The binder covered a patch of a cyclic nucleotide-binding domain-containing protein where loops and strands presented aromatic and aliphatic side chains among charged ones.

Target sequence: MHYQVININENLSQLSELWSPKVVGEINDFQFKLVKIAGDFIWHEHQGADKVFIVLEGEMFIAFRDGQVKISKGEMFIVPGGAEQKPFAEKECHIMLVEPKGAVNSGGTESE

Starting minibinder, 91 residues: SEAERRVLDALEAMVKIAERRTGGKLSFTQMMQLASPLIKAQEARMTFDEFLDYAEKKADPVLYKILKKYADEHRKAFYKHLGYDGYSVEQ

A model of the two together, with the target as the first chain:
Amino acid sequence: MHYQVININENLSQLSELWSPKVVGEINDFQFKLVKIAGDFIWHEHQGADKVFIVLEGEMFIAFRDGQVKISKGEMFIVPGGAEQKPFAEKECHIMLVEPKGAVNSGGTESE
Amino acid sequence: SEAERRVLDALEAMVKIAERRTGGKLSFTQMMQLASPLIKAQEARMTFDEFLDYAEKKADPVLYKILKKYADEHRKAFYKHLGYDGYSVEQ
């Protein structure tokens, strides 16, 4: 058995492209991904498990049909599976995403 | 900006093609893995084939297989929405 510390800042420094998630860890069925975002995204809906947004630097928003949330540095927000949403950031924002591997219809790397 | 809007329009169209053809929903990660290559394609004025090669390196294997299996539809959406010289030459 060997133990390894994952340095978030080192992994973030390796990201040069916006909207380009990098898997930095896995626990059971969950993946931890780092991504830099800026600007608007599209309205979208997905089926499957909940996902977590954790803001590491800057701030972001997620619009829903019936409201909107702001997520600032040091905060996290859990998006329920199936919610239609539009993530956006006015300036570059660094986040961690936590979601299960192989979400149904999400990439064909399903648990089967 | 106009460039950003074109990328978002292309992304939306290509996501809809993928979801219609597979009967499923793409994950947020898969949508980002499509968006990032589209941004690069617009910046570098890639052809669709160059875009596919770049996407193979960036997207998960299943998203890439979807793009390739339904390449004719994705190609049309790519050029329609990005709207640069490559579309004119391709036709």

Binder helix 1 lay against target loop residues D40, F41 and I42, while helix 2 extended from the strands around target F53 and L97 to the loop bearing E17 and W19. All structures and outcomes were computed predictions, and none was confirmed by experiment. Each mutant was built on, and compared with, the best design so far, called the template. Edited positions always belong to the binder, and their contact partners to the target.

The first mutant combined L11H, where the helix 1 leucine rested on F41 and I42, with D72G, outside the interface in helix 5. Predicted binding placed it above the template, and both edits were kept. H11 retained both partners, and binder M32 gained target V35. These small changes did not reveal which edit helped.

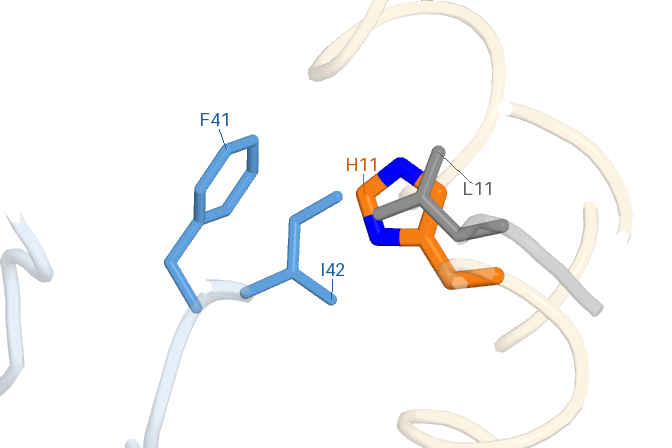
L11H beside target F41 and I42, with the old side chain gray, the new one orange and target residues blue. These views use one predicted model apiece and draw its polar contacts as dashes; only those that persist from model to model count as bonds in the text.

L8V, M31L and P61K changed a leucine touching D40 and F41, a helix 2 methionine touching F41 and H44, and a helix 4 proline with no lasting contact. The binder bearing them was predicted to underperform the template by a wide margin. The pose shifted, with V8 moving to I42 and L31 only grazing H44, but no single edit could be blamed.

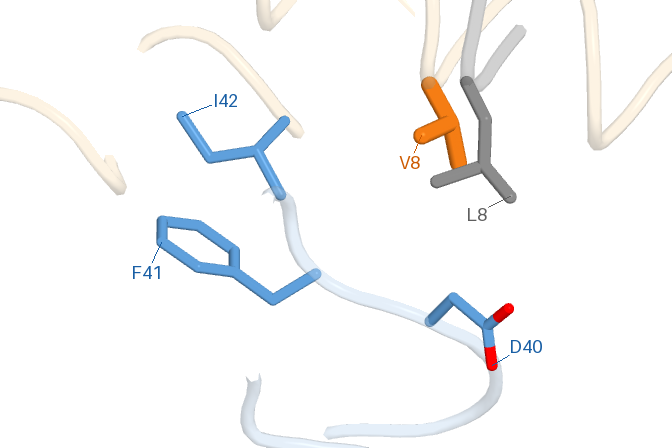
L8V beside target D40, F41 and I42.

S27L, M31I and S36P replaced a non-contacting loop serine, the methionine on F41 and H44, and a helix 2 serine hydrogen-bonded to the L18 backbone. This mutant was expected to bind less well. L27 reached E99, P100 and G102, I31 added I42, and P36 lay against E17 and W19. Losing the serine's hydrogen bond, and another from binder Y54 to target E17, may have outweighed the added packing.

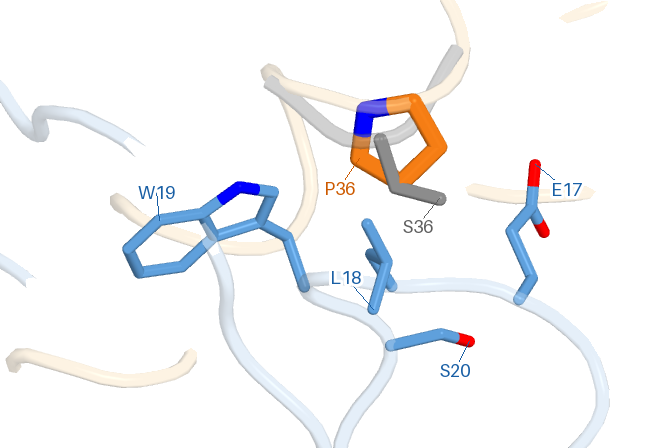
S36P beside target E17, L18, W19 and S20.

H11I, M31Y and K40N altered both the histidine on F41 and I42 and the methionine on F41 and H44, along with a helix 2 lysine against E17. The computed result was a large loss relative to the template. No reliable pose emerged, so crowding by a rigid ring at position 31 was only one possible cause.

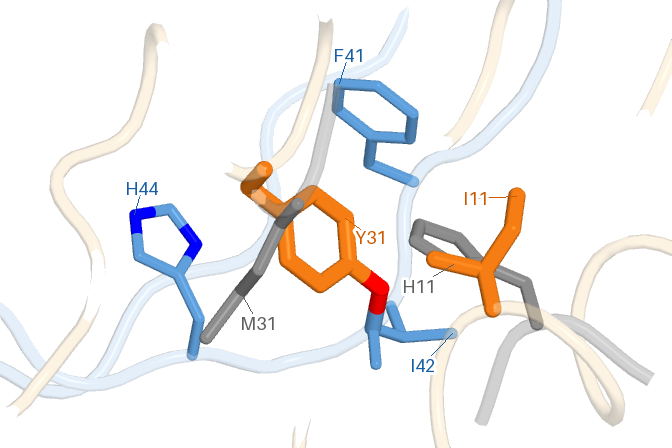
M31Y and H11I with target F41, I42 and H44.

L8Y, M31F and S36D put aromatic rings at two positions touching F41, and a carboxylate where serine bonded to the L18 backbone. Together they greatly weakened predicted binding, and the binder could not be placed with confidence. The rings may have been too bulky, or aspartate unable to replace a hydroxyl that can donate a hydrogen bond.

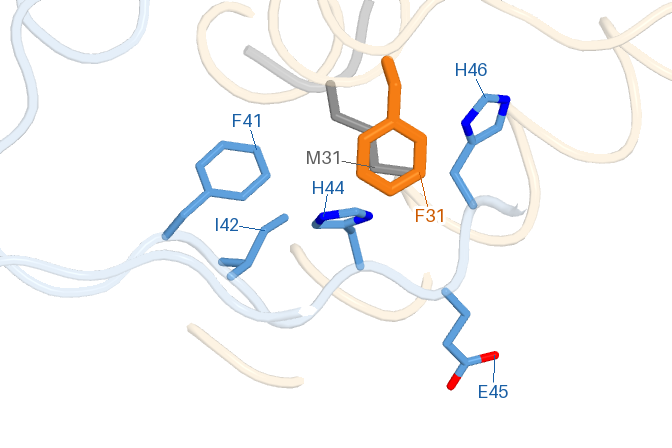
M31F with target F41, I42, H44, E45 and H46.

E12Q changed a helix 1 glutamate that brushed I42, and F28L a helix 2 phenylalanine surrounded by F41, H44, K51, F53, P87 and L97. Modelled with the target, this mutant appeared a much weaker binder. Its pose was uncertain, plausibly because leucine could not fill the ring's pocket, although E12Q was not tested separately.

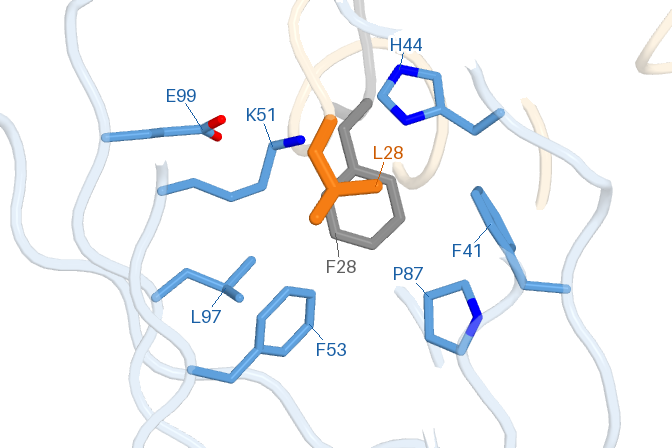
F28L among target F41, H44, K51, F53, P87, L97 and E99.

V15L, L26I and Y54A affected a helix 1 valine on I42, a loop leucine without a regular partner, and the helix 3 tyrosine hydrogen-bonded to E17. The prediction put this mutant far below the template. It yielded no dependable pose. Alanine could not supply the tyrosine's hydrogen bond or bulk, which may have disturbed the interface or the binder's own fold.

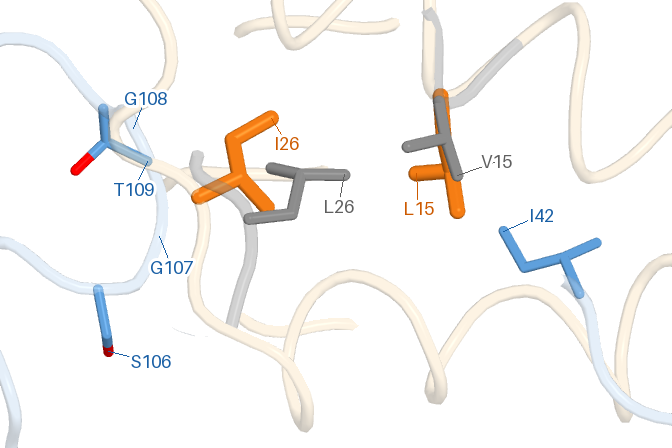
L26I and V15L, laid onto the template's pose, with target I42 and S106 to T109.

M31L, A35N and D53A replaced the methionine on F41 and H44, a helix 2 alanine just reaching W19 and F41, and a helix 3 aspartate off the interface. This binder outperformed the template in the prediction, and all three edits were carried forward. L31 kept both partners, N35 settled against W19 and F41, and binder L8 and S36 gained I42 and W19, respectively. Asparagine, whose flat amide can lie against aromatic rings, may have filled a gap, though its contribution was not isolated.

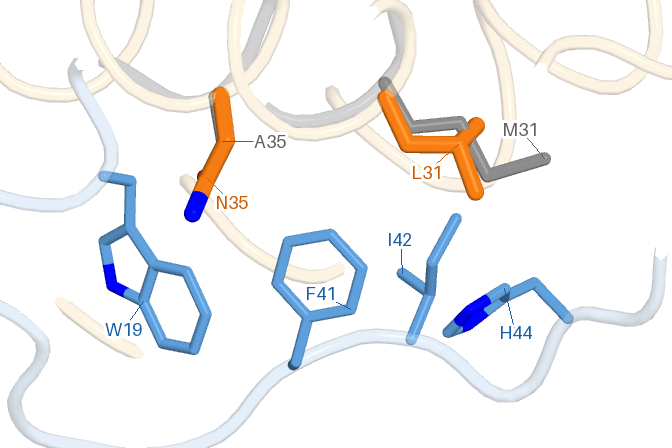
M31L and A35N with target W19, F41, I42 and H44.

R6K and P37L changed non-contacting residues in helices 1 and 2, while T29D replaced a helix 2 threonine hydrogen-bonded to K33 and E99. This mutant was expected to bind better and became the template. D29 formed a salt bridge with K33, despite sitting near the like-charged E99. Binder V62 gained T109, and binder K58 lost its salt bridge to E17. The new charge pair was a plausible source of the gain, but the accompanying edits could have contributed.

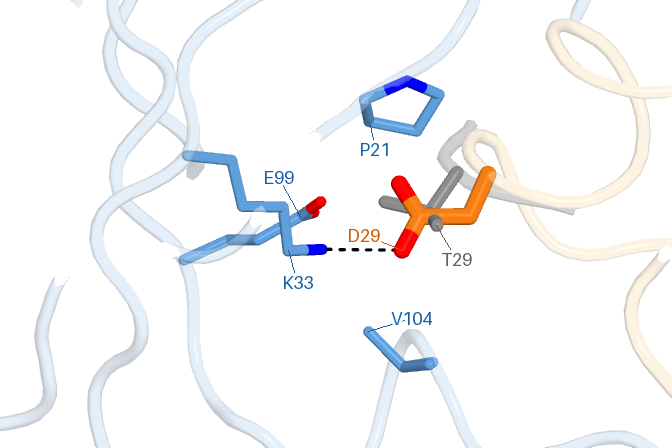
T29D with target P21, K33, E99 and V104.

E4Q, L8V and V62E altered a helix 1 glutamate with no stable partner, the leucine spanning D40, F41 and I42, and a helix 4 valine on G107 and T109. The computed result was approximate parity, so the template was retained. Q4 grazed G39 and D40, V8 kept only D40, E62 lost steady contact, and binder K40 gained E17. The lost packing appeared dispensable, or was offset.

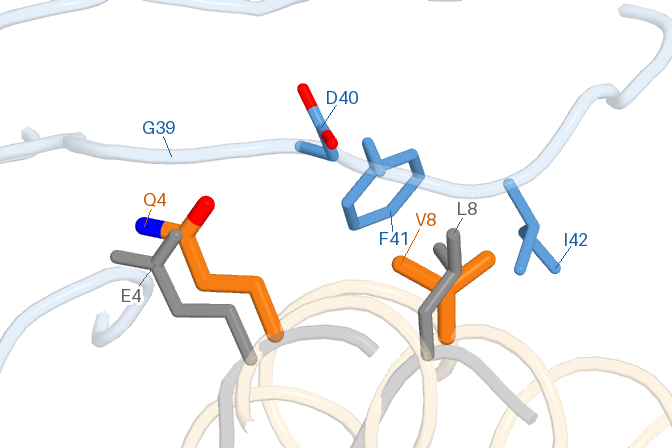
L8V and E4Q with target G39, D40, F41 and I42.

E4Q and L8V were then made without V62E, again changing the free glutamate and the leucine on D40, F41 and I42. They left predicted binding essentially unchanged and were not kept. V8 touched only D40, and Q4 skimmed G39. This tolerance suggested that L8V alone did not account for the earlier loss alongside M31L and P61K, although the template had since changed.

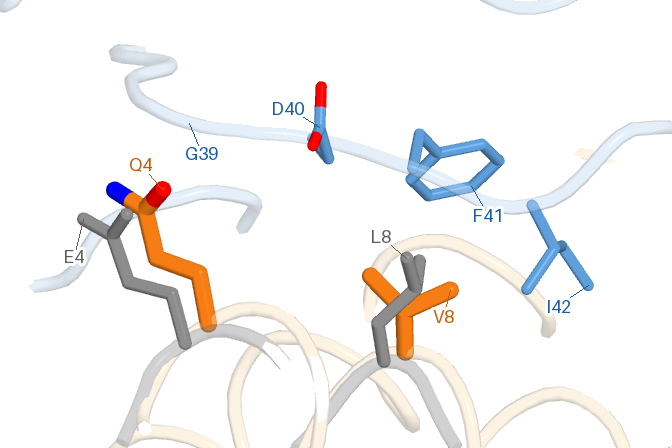
L8V and E4Q beside target residues G39 to I42.

E4Q, E43K and K65E changed charges in helices 1, 2 and 4, all at positions lacking persistent target contact. In the modelled complex, the mutant seemed no different as a binder, and the template stood. Q4 brushed G39, while K43 and E65 remained unengaged, which probably explained the indifference. Binder Y54 lost its hydrogen bond to E17 without evident cost.

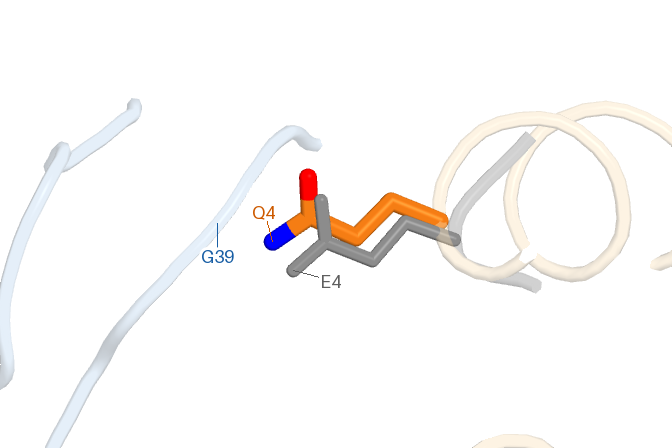
E4Q beside target G39.

E12Y, K25Q and F28N replaced the glutamate at the edge of I42, a loop lysine lightly touching E45 and S106, and the pocket phenylalanine. Predicted binding placed the mutant below the template. Y12 rested on I42, Q25 hydrogen-bonded to the E45 backbone, and N28 met H46 and hydrogen-bonded to E99. These contacts apparently did not compensate for the ring's extensive, largely nonpolar packing.

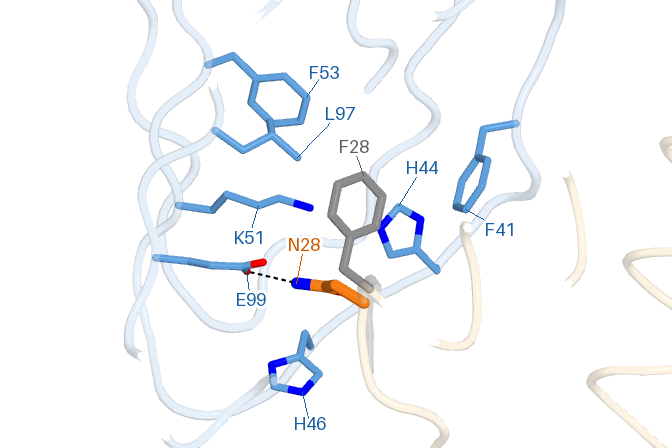
F28N among target F41, H44, H46, K51, F53, L97 and E99.

F28Q, M32F and S36L changed the same phenylalanine, a helix 2 methionine on W19, P21, F41 and L97, and the serine engaging L18 and W19. The binder bearing them was predicted to fall far short of the template. Q28 hydrogen-bonded to H44, H46 and K51, F32 kept the methionine's partners, and L36 exchanged the backbone hydrogen bond for contact with E17. An amide again seemed a poor substitute at position 28, and the other edits may have deepened the loss.

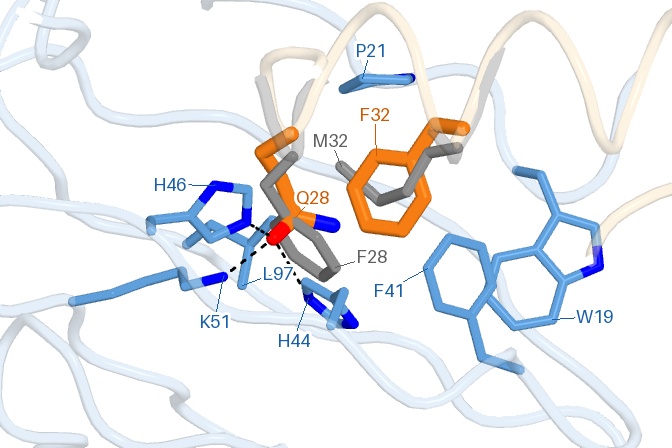
F28Q and M32F with target W19, P21, F41, H44, H46, K51 and L97.

L26Y, D29Y and S36F introduced rings in place of the non-contacting loop leucine, the aspartate paired with K33, and the serine at L18 and W19. The computed result was a large loss of binding. No trustworthy pose was obtained. Removal of the salt bridge and the backbone hydrogen bond, together with the added bulk, was a reasonable explanation.

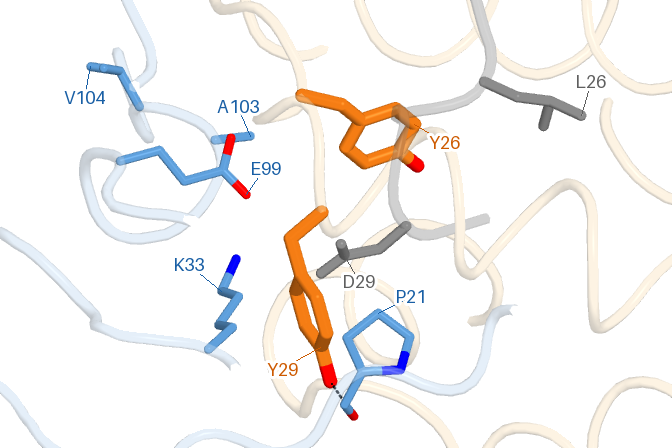
D29Y and L26Y with target P21, K33, E99, A103 and V104.

K25Y, L26K and L31F altered the lysine skimming E45 and S106, its unengaged loop neighbor, and the leucine on F41 and H44. They sharply weakened predicted binding. Y25 had no lasting partner, K26 brushed A103 to N105, and F31 added I42, while binder F28 lost P87 and binder V62 lost T109. A ring at position 31 may have unsettled the nearby F28, consistent with the earlier aromatic edits there.

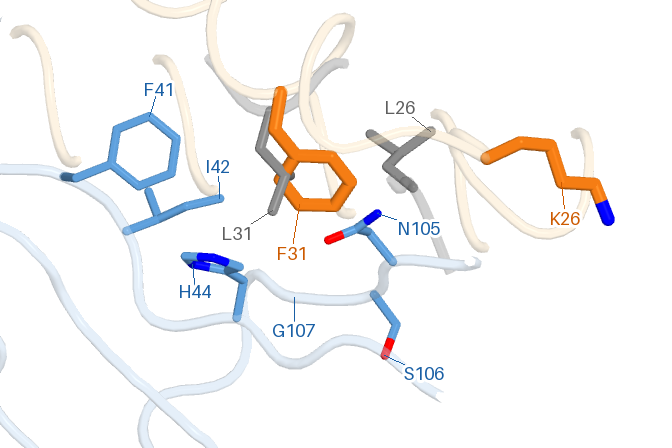
L31F and L26K with target F41, I42, H44 and N105 to G107.

The best design was the ninth mutant, which carried R6K, L11H, T29D, M31L, A35N, P37L, D53A and D72G. It had a confidently modelled interface and was predicted to bind far better than the starting design.

Final sequence: SEAERKVLDAHEAMVKIAERRTGGKLSFDQLMQLNSLLIKAQEARMTFDEFLAYAEKKADPVLYKILKKYAGEHRKAFYKHLGYDGYSVEQ

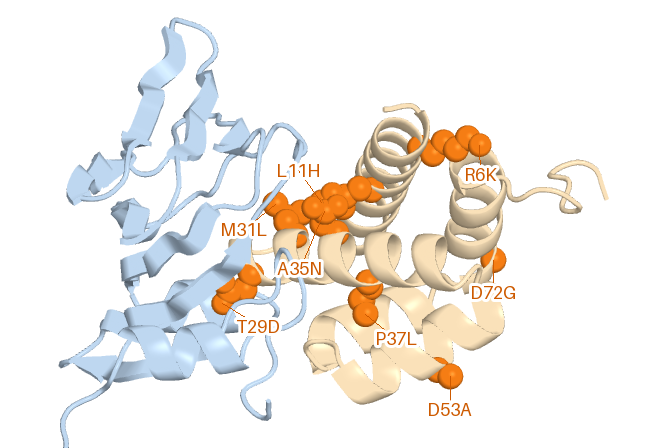
The final complex, with the target pale blue, the binder pale orange and side chains that differ from the start as orange spheres.

Overall, the predictions favored an interface carried by binder helix 2. Its center was a phenylalanine at position 28, in the pocket formed by target F41, H44, K51, F53, P87 and L97. Around it, they favored leucine at 31 against F41 and H44, methionine at 32 and asparagine at 35 against W19 and F41, aspartate at 29 paired with K33, and serine at 36 bonded to the L18 backbone. Binder L8, H11 and V15 covered the target loop from D40 to I42, with valine tolerated at 8, while the contacts of binder Y54 and V62 appeared less critical. The predictions disfavored mutants with smaller or polar residues at 28, aromatic rings at 31, or a replacement for S36, although each of these patterns came from edits made in combination.